The site on this IMP dehydrogenase from Legionella poses a mixed chemical problem: a helix and its neighbouring loops put acids, lysines and small polar groups right beside a few hydrophobic side chains. Any binder, here a nanobody, has to make up for the water it strips from that surface.

Target sequence: MEIKEAMTENPTYCHPDSTLRELAKVMKSLDTGVIPIGDGEKLHGIVTDRDITLSLAEEAHPDQTKARDIMHKGVYYCYEEDTIEKAAQDMSKLQVRRLIVLDNEKNKKMVGILSIGDIARATHDKQTCGKVINQVSEERQSAH

Starting nanobody: EVQLVESGGGLVQAGGSLRLSCVASGISISSDQVAWYRQPPGNERDWVATIVSKAKLYADSVKGRFTVSRDNAKNTLYLQMNSLEPEDTATYYCWDHRNNIWGQGTLVTVSS

Predicted structure:
């Protein structure tokens, strides 16, 4: 199964100058916990609802703090014609729960996002999904 | 064929107002993320405003002065620009995220 068959297509993204309040409104409106950050030409990073929550706990001003101030710049990529099995291996190796999906290496156009949940729904392979979920969950707890 | 066409640009004095339109044809933008960008002369394209579902997002430089809106029945994105300043001089472009399509642009010149 190719990644393009399992991915979330055409993810909404926000400009790096978007405020935390604006990002939260978009997350609520789209019922998503992750927003890619970029403009019409480049992806710059991602922001999660956890990132916003932690920033507010550190007393960030929701109308003055920008996506670029809190986003994760080191996003990891895969290509839409790659297999979901390769993507699961990459998530495990990189200790990430999501990959940004590009059309191909030449164009590097963002066409989707692939999550552990997307893989689980597409494969029905509990053993493959269980390995990725366990490794990512353990690393999150350790990274505190 | 799919295209976005901006209009409403022109020459205006500082403090004045303009309303830009972006009409989509060949696609529906009613549920899309759509945005306005601008390119000042000799500079890179800057983000101005975005509509995502019910949320409206603005660059700091235009907050309180510009209002983005969408008329789904007319398949049209709008930008109401008030209290224009010479720094707002640029070619304004609309952009549809879903299809990654830009319009041709409409020039706004704000004289002092």
């Amino acid at each position: 199964m190719e990644i393009k068959e399992a991915m979330t297509e055409n993810p909404t993204y926000c400009h790096p100058d978007s405020t935390l309040r604006e990002l939260a409104k978009v997350m609520k409106s789209l019922d998503t916990g992750v927003i890619p950050i970029g403009d019409g030409e480049k992806l710059h990073g991602i922001v999660t609802d956890r990132d916003i929550t932690l920033s507010l706990a550190e007393e960030a001003h929701p109308d003055q703090t920008k996506a670029r101030d809190i986003m994760h710049k080191g996003v990891y990529y895969c290509y839409e014609e790659d297999t979901i099995e390769k993507a699961a291996q990459d998530m495990s190796k990189l200790q990430v729960r999501r990959l940004i999906v590009l059309d191909n290496e030449k164009n590097k156009k963002m066409v989707g996002i692939l999550s552990i949940g997307d893989i689980a729904r597409a494969t029905h392979d509990k053993q493959t999904c269980g390995k990725v979920i366990n490794q990512v969950s353990e690393e999150r707890q350790s990274a505190h | 064929e799919v295209q976005l066409v901006e209009s409403g640009g022109g020459l205006v004095q500082a403090g004045g107002s303009l309303r830009l339109s972006c009409v989509a044809s060949g696609i529906s933008i009613s549920s899309d993320q759509v945005a306005w960008y601008r390119q000042p002369p000799g500079n890179e394209r800057d983000w101005v405003a975005t509509i995502v579902s019910k949320a409206k997002l603005y660059a700091d430089s235009v907050k309180g002065r510009f209002t983005v809106s969408r008329d789904n029945a007319k398949n049209t994105l709008y930008l109401q620009m008030n209290s224009l300043e010479p720094e707002d001089t640029a070619t304004y472009y609309c952009w549809d995220h879903r299809n990654n399509i830009w319009g041709q642009g409409t020039l706004v010149t704000v004289s002092s």

All structures and outcomes here are a model's predictions, unverified by experiment. Numbering runs sequentially along each chain, with no antibody scheme. Each candidate is built on the template, meaning the best design so far.

### Candidate 1: S53T, R98V

These swaps sit in CDR2 and CDR3 of the starting nanobody, which has no reliable pose to read contacts from. Against the template, the pair is predicted to lose on binding. The pose stays uncertain, so contacts cannot explain the loss.

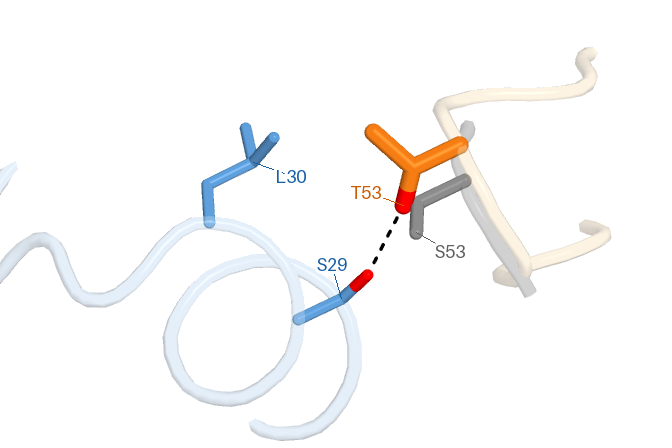
Binder swap S53T with target S29 and L30, showing the old side chain in gray, the new in orange and target residues in blue. Here and below, any dashes link polar atoms that lie close in one sampled model; the text goes by what most predictions agree on, which may be fewer bonds.

### Candidate 2: S53A, R98S

The same two positions, with no known partners, take smaller side chains. After these swaps, the binder is expected to bind about as before, and the template stays. A53 now rests against target L30 and S98 grazes target N10, apparently too little to matter.

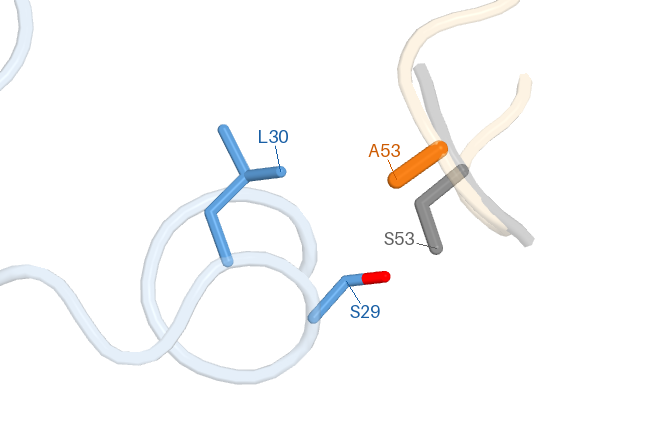
Binder swap S53A with target S29 and L30.

### Candidate 3: Q33I

A CDR1 glutamine with no established contacts becomes a branched hydrophobe. In the model, this renders the binder less sticky toward the target. Neither version docks convincingly, which leaves the cause open.

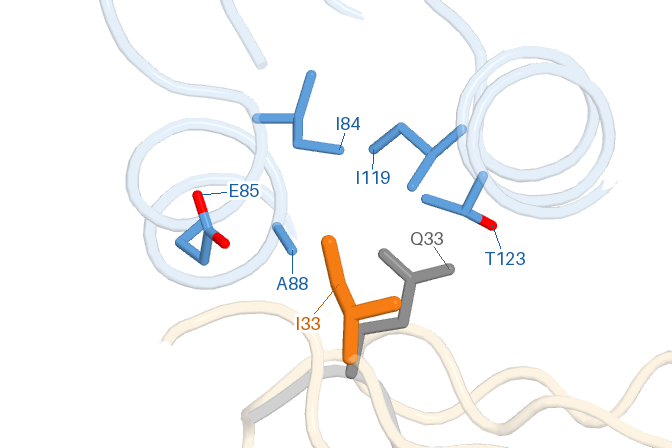
Binder swap Q33I, the old binder laid onto the new pose, with target I84, E85, A88, I119 and T123.

### Candidate 4: S53P, L57F, R98P, N100R

CDR2 and CDR3, still unplaced on the target, each receive a proline and a larger side chain. With these in place, the target is predicted to be engaged worse than by the template. No trustworthy pose emerges. Prolines restrict loop shape, but no single swap can be blamed.

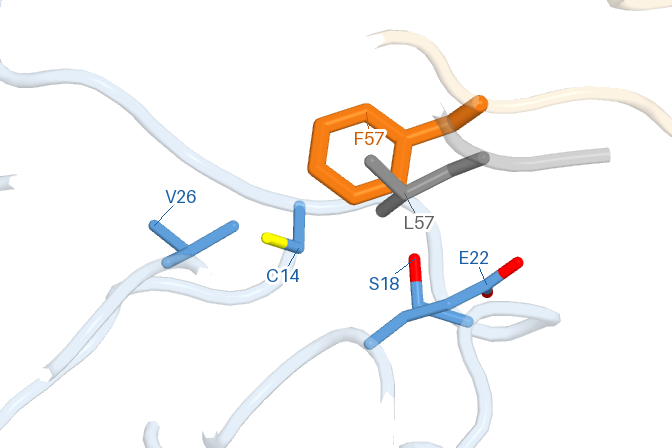
Binder swap L57F with target C14, S18, E22 and V26.

### Candidate 5: S53Q, A55V

Two small CDR2 residues without defined contacts grow into an amide and a branched hydrophobe. Our model suggests that the pair greatly enhances recognition of the target, and this candidate becomes the template.

Q53 hydrogen-bonds to target S29 and lies against target S29 and L30, while V55 sits on target K25 and V26. A polar link beside a hydrophobic contact plausibly anchors CDR2 on the helix, though the swaps' shares cannot be separated.

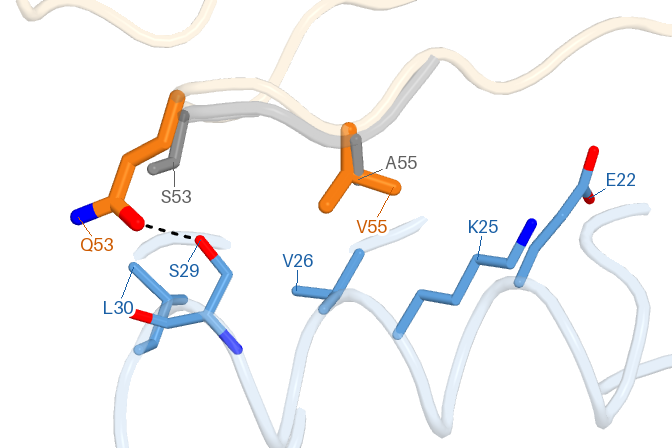
Binder swaps A55V and S53Q with target E22, K25, V26, S29 and L30.

### Candidate 6: V55H, L57R

In CDR2, V55 touches target K25 and V26, while L57 touches target E22 and V26. Against the template, making both polar is predicted to lose heavily on binding. The model can no longer place the binder with confidence. Arginine might seem a match for target E22, but hydrophobic cover over target V26 probably matters more.

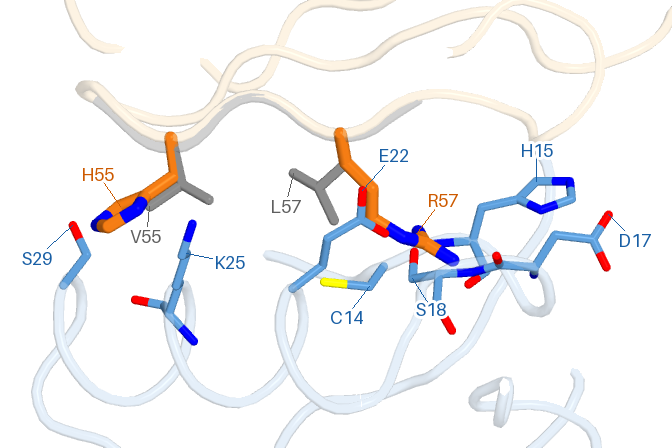
Binder swaps L57R and V55H, laid onto the earlier pose, with target residues including S18, E22, K25 and S29.

### Candidate 7: V34L, V52I, R98K, N100R

V34 in CDR1 has no steady partner, and V52 in CDR2 meets target T12 and L30. In CDR3, R98 grazes target N10, while N100 hydrogen-bonds to target E41. After these swaps, the binder is predicted to bind more tightly, and all four carry forward.

I52 adds target V26 to its contacts, K98 makes a backbone hydrogen bond to target N10, and R100 trades target E41 for bonds to target N10 and the backbone of target M110. L34 still has no steady contact. Elsewhere on the binder, Q33 settles against target Y13 and W95 against target E41, while Q53 loses its packing with target S29. Isoleucine's extra carbon may fill the hydrophobic patch better, but the credit belongs to the set.

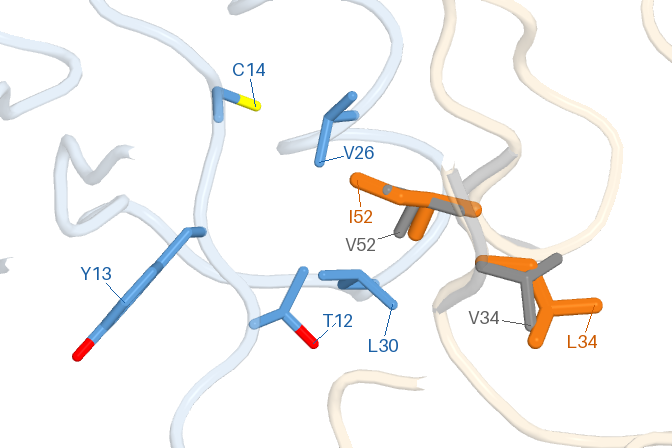
Binder swaps V52I and V34L with target T12, Y13, C14, V26 and L30.

### Candidate 8: I52E, Q53L, V55I, R100F

I52 covers target T12, V26 and L30; Q53 bonds to target S29; V55 meets target K25 and V26; and R100 bonds to target N10 and M110. With all four replaced, predicted engagement is far worse than the template's.

E52 keeps only target T12, now with a hydrogen bond, and L53 has no steady contact. I55 shifts to target V26, S29 and L30, while F100 lies on target E41 and K109. The backbone bonds from binder Y58 to target E22 and from binder K98 to target N10 disappear. A carboxylate facing a hydrophobic patch is one reasonable suspect among several.

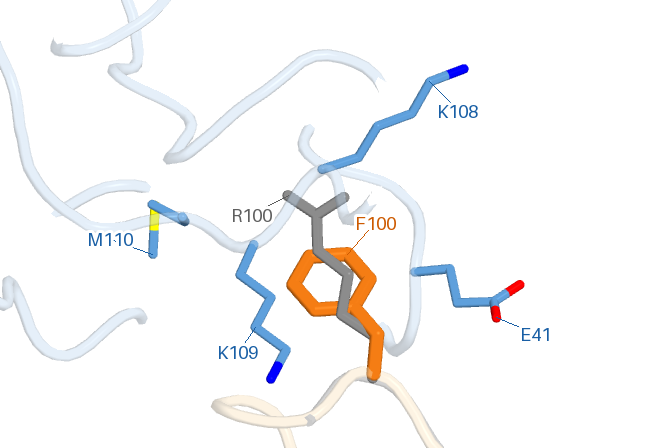
Binder swap R100F, the old binder laid onto the new pose, with target E41, K108, K109 and M110.

### Candidate 9: R100Y

This CDR3 arginine hydrogen-bonds to target N10 and the backbone of target M110. Tyrosine renders the modelled binder stickier toward the target, giving a new template.

Y100 lies against target E41 and K109 and bonds to that glutamate's backbone, while framework W102 gains contact with target G40. The ring probably suits the aliphatic stems of those charged residues, and removing a positive charge near target lysines may help too.

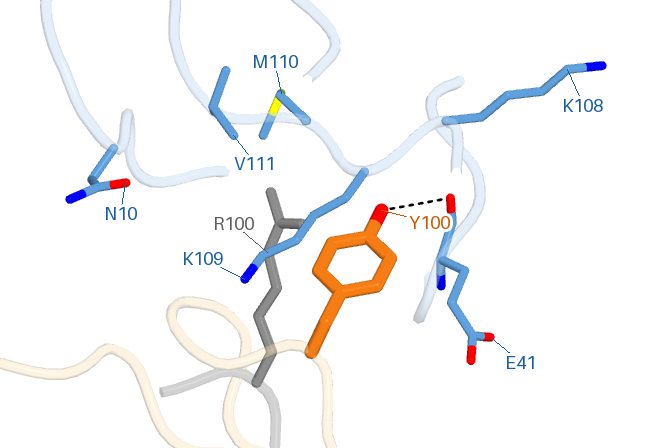
Binder swap R100Y with target N10, E41, K108, K109, M110 and V111.

### Candidate 10: Y100F

This removes the hydroxyl from the tyrosine that bonds to the backbone of target E41. Our model suggests that recognition is essentially unaffected, so Y100 stays. F100 loses the bond but still lies on target E41 and K109, which implies that the ring does most of the work. It also makes the CDR2 swaps the likelier cause in candidate 8.

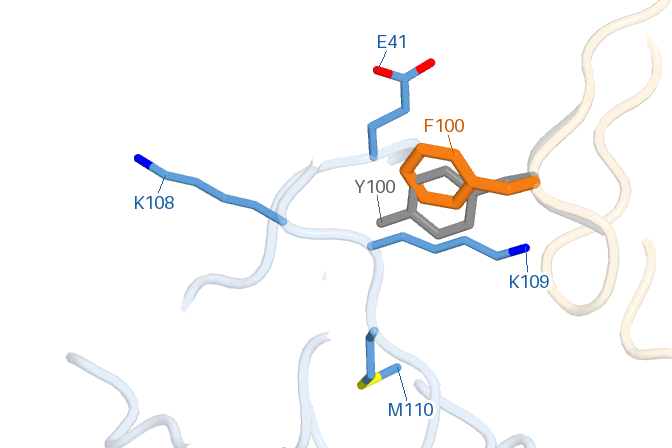
Binder swap Y100F with target E41, K108, K109 and M110.

### Candidate 11: V55L, Y100N

V55 sits on target K25 and V26, while Y100 lies on target E41 and K109. Against the template, this pair loses by a wide margin on predicted binding.

L55 moves to target V26 and S29, while N100 retains only target K109. I52 lets go of target L30, and framework Y37 exchanges its hydrogen bonds to target D39 and G40 for contact with target H15. The longer leucine may nudge the binder out of register, although the missing ring could matter as much.

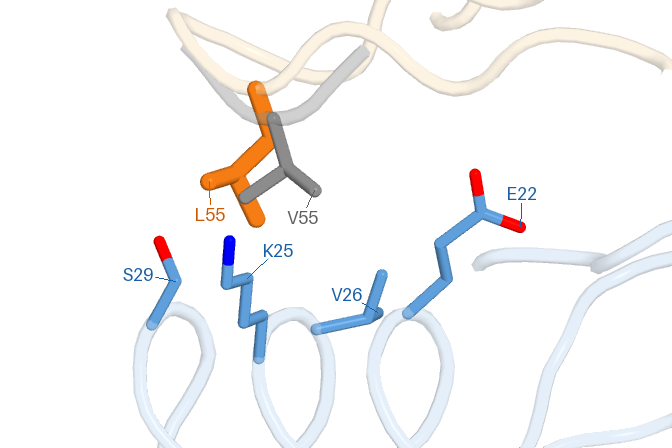
Binder swap V55L with target E22, K25, V26 and S29.

### Candidate 12: H97P

H97 in CDR3 bonds to the backbone of target P11 and leans on target Y13. After the swap, the binder is expected to bind much as before, and histidine stays. P97 keeps target Y13 but loses the bond. New binder contacts may compensate: Y37 with target G40, K98 with target N10, and a hydrogen bond from Y100 to target E41.

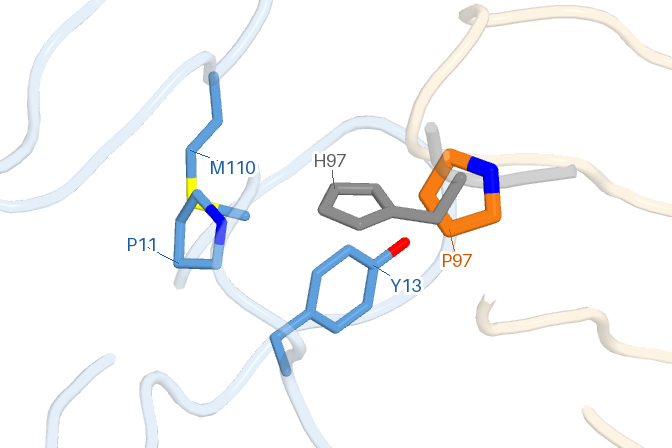
Binder swap H97P with target P11, Y13 and M110.

### Candidate 13: Q53S, Y100R

Q53 engages target S29 and L30, while Y100 engages target E41 and K109. Reverting both to earlier residues is predicted to render the binder less sticky. S53 only brushes target S29, R100 bonds to the backbone of target M110, and W102 leaves target G40. Serine seems too short for this reach, though candidate 9 suggests that arginine alone could explain the loss.

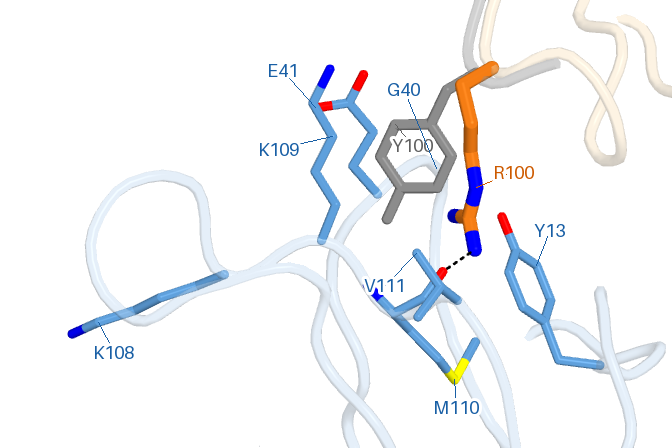
Binder swap Y100R with target residues including G40, E41, K109 and M110.

### Candidate 14: V55G

Glycine removes the side chain that meets target K25 and V26. With it in place, the target is expected to be engaged far worse than by the template. No dependable pose remains. This lone swap shows that position 55 matters in the model, probably through hydrophobic contact, restraint of the loop, or both.

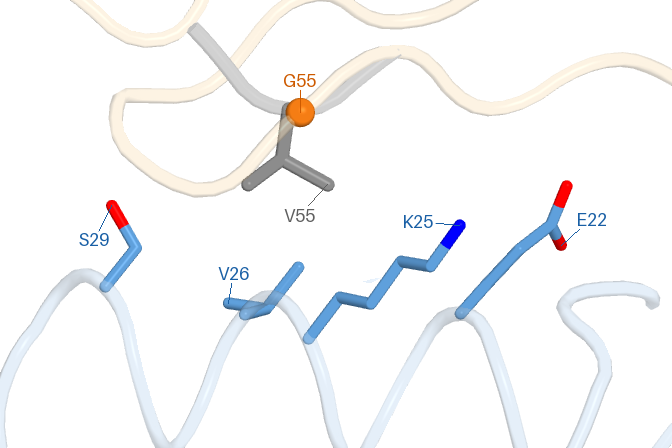
Binder swap V55G, laid onto the earlier pose, with target E22, K25, V26 and S29.

### Candidate 15: L57I, Y58R, N99Q, Y100R

In CDR2, L57 touches target E22 and V26, while Y58 makes a backbone bond to target E22. In CDR3, N99 grazes target K109, and Y100 covers target E41 and K109. Our model suggests that these swaps severely hinder recognition.

I57 trades target V26 for target S18, R58 only skims target E22, and Q99 has no steady partner. R100 bonds to target N10 but puts its charge near target K109. Lost helix contacts and repulsion may both contribute.

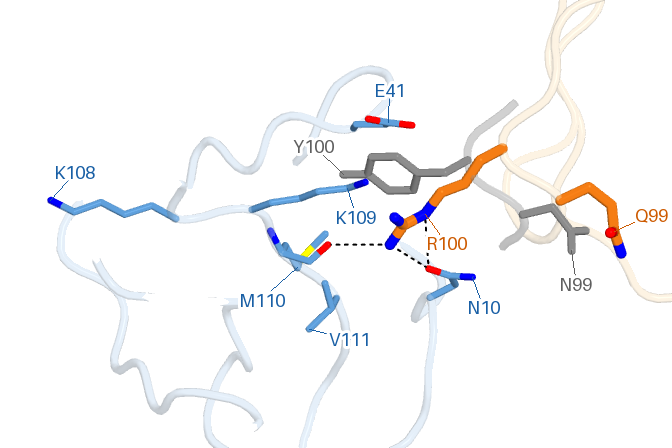
Binder swaps Y100R and N99Q with target N10, E41, K108, K109, M110 and V111.

### What the target wants

The best design is candidate 9, predicted to bind far better than the start. It carries V34L, V52I, S53Q, A55V, R98K and N100Y.

Final nanobody: EVQLVESGGGLVQAGGSLRLSCVASGISISSDQLAWYRQPPGNERDWVATIIQKVKLYADSVKGRFTVSRDNAKNTLYLQMNSLEPEDTATYYCWDHKNYIWGQGTLVTVSS

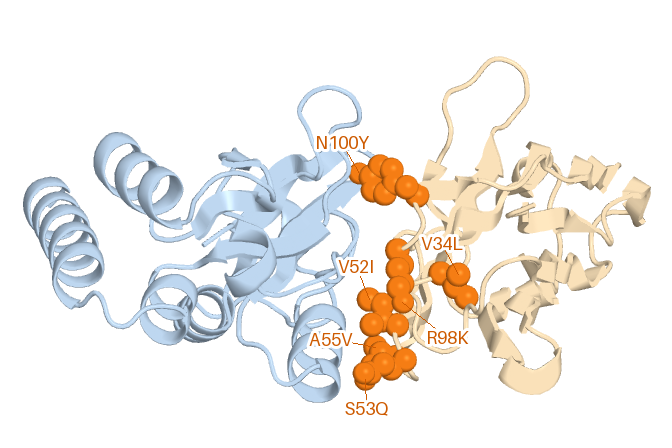
The final complex, with the target pale blue, the binder pale orange and side chains that differ from the start as orange spheres.

The predictions favor aliphatic side chains at binder positions 52, 55 and 57, clustered around target V26, with a glutamine at 53 reaching target S29. Valine at 55 has the most direct support. In CDR3 they favor an aromatic ring at 100 against target E41 and K109, with the hydroxyl optional, while 97 accepts histidine or proline against target Y13.

Unchanged binder residues complete the modelled interface. Q33 and W95 hydrogen-bond to target Y13; Y37 and W102 hold the target stretch from D39 to E41; and W47 covers target H15 and D17. D60 and K63 form salt bridges with target K66 and E22, respectively.

The predictions argue against glycine at 55 and against arginine in place of the ring at 100. Charges at 52 or 57 and bulkier residues at 55 also look unfavorable, though that evidence comes only from combined swaps.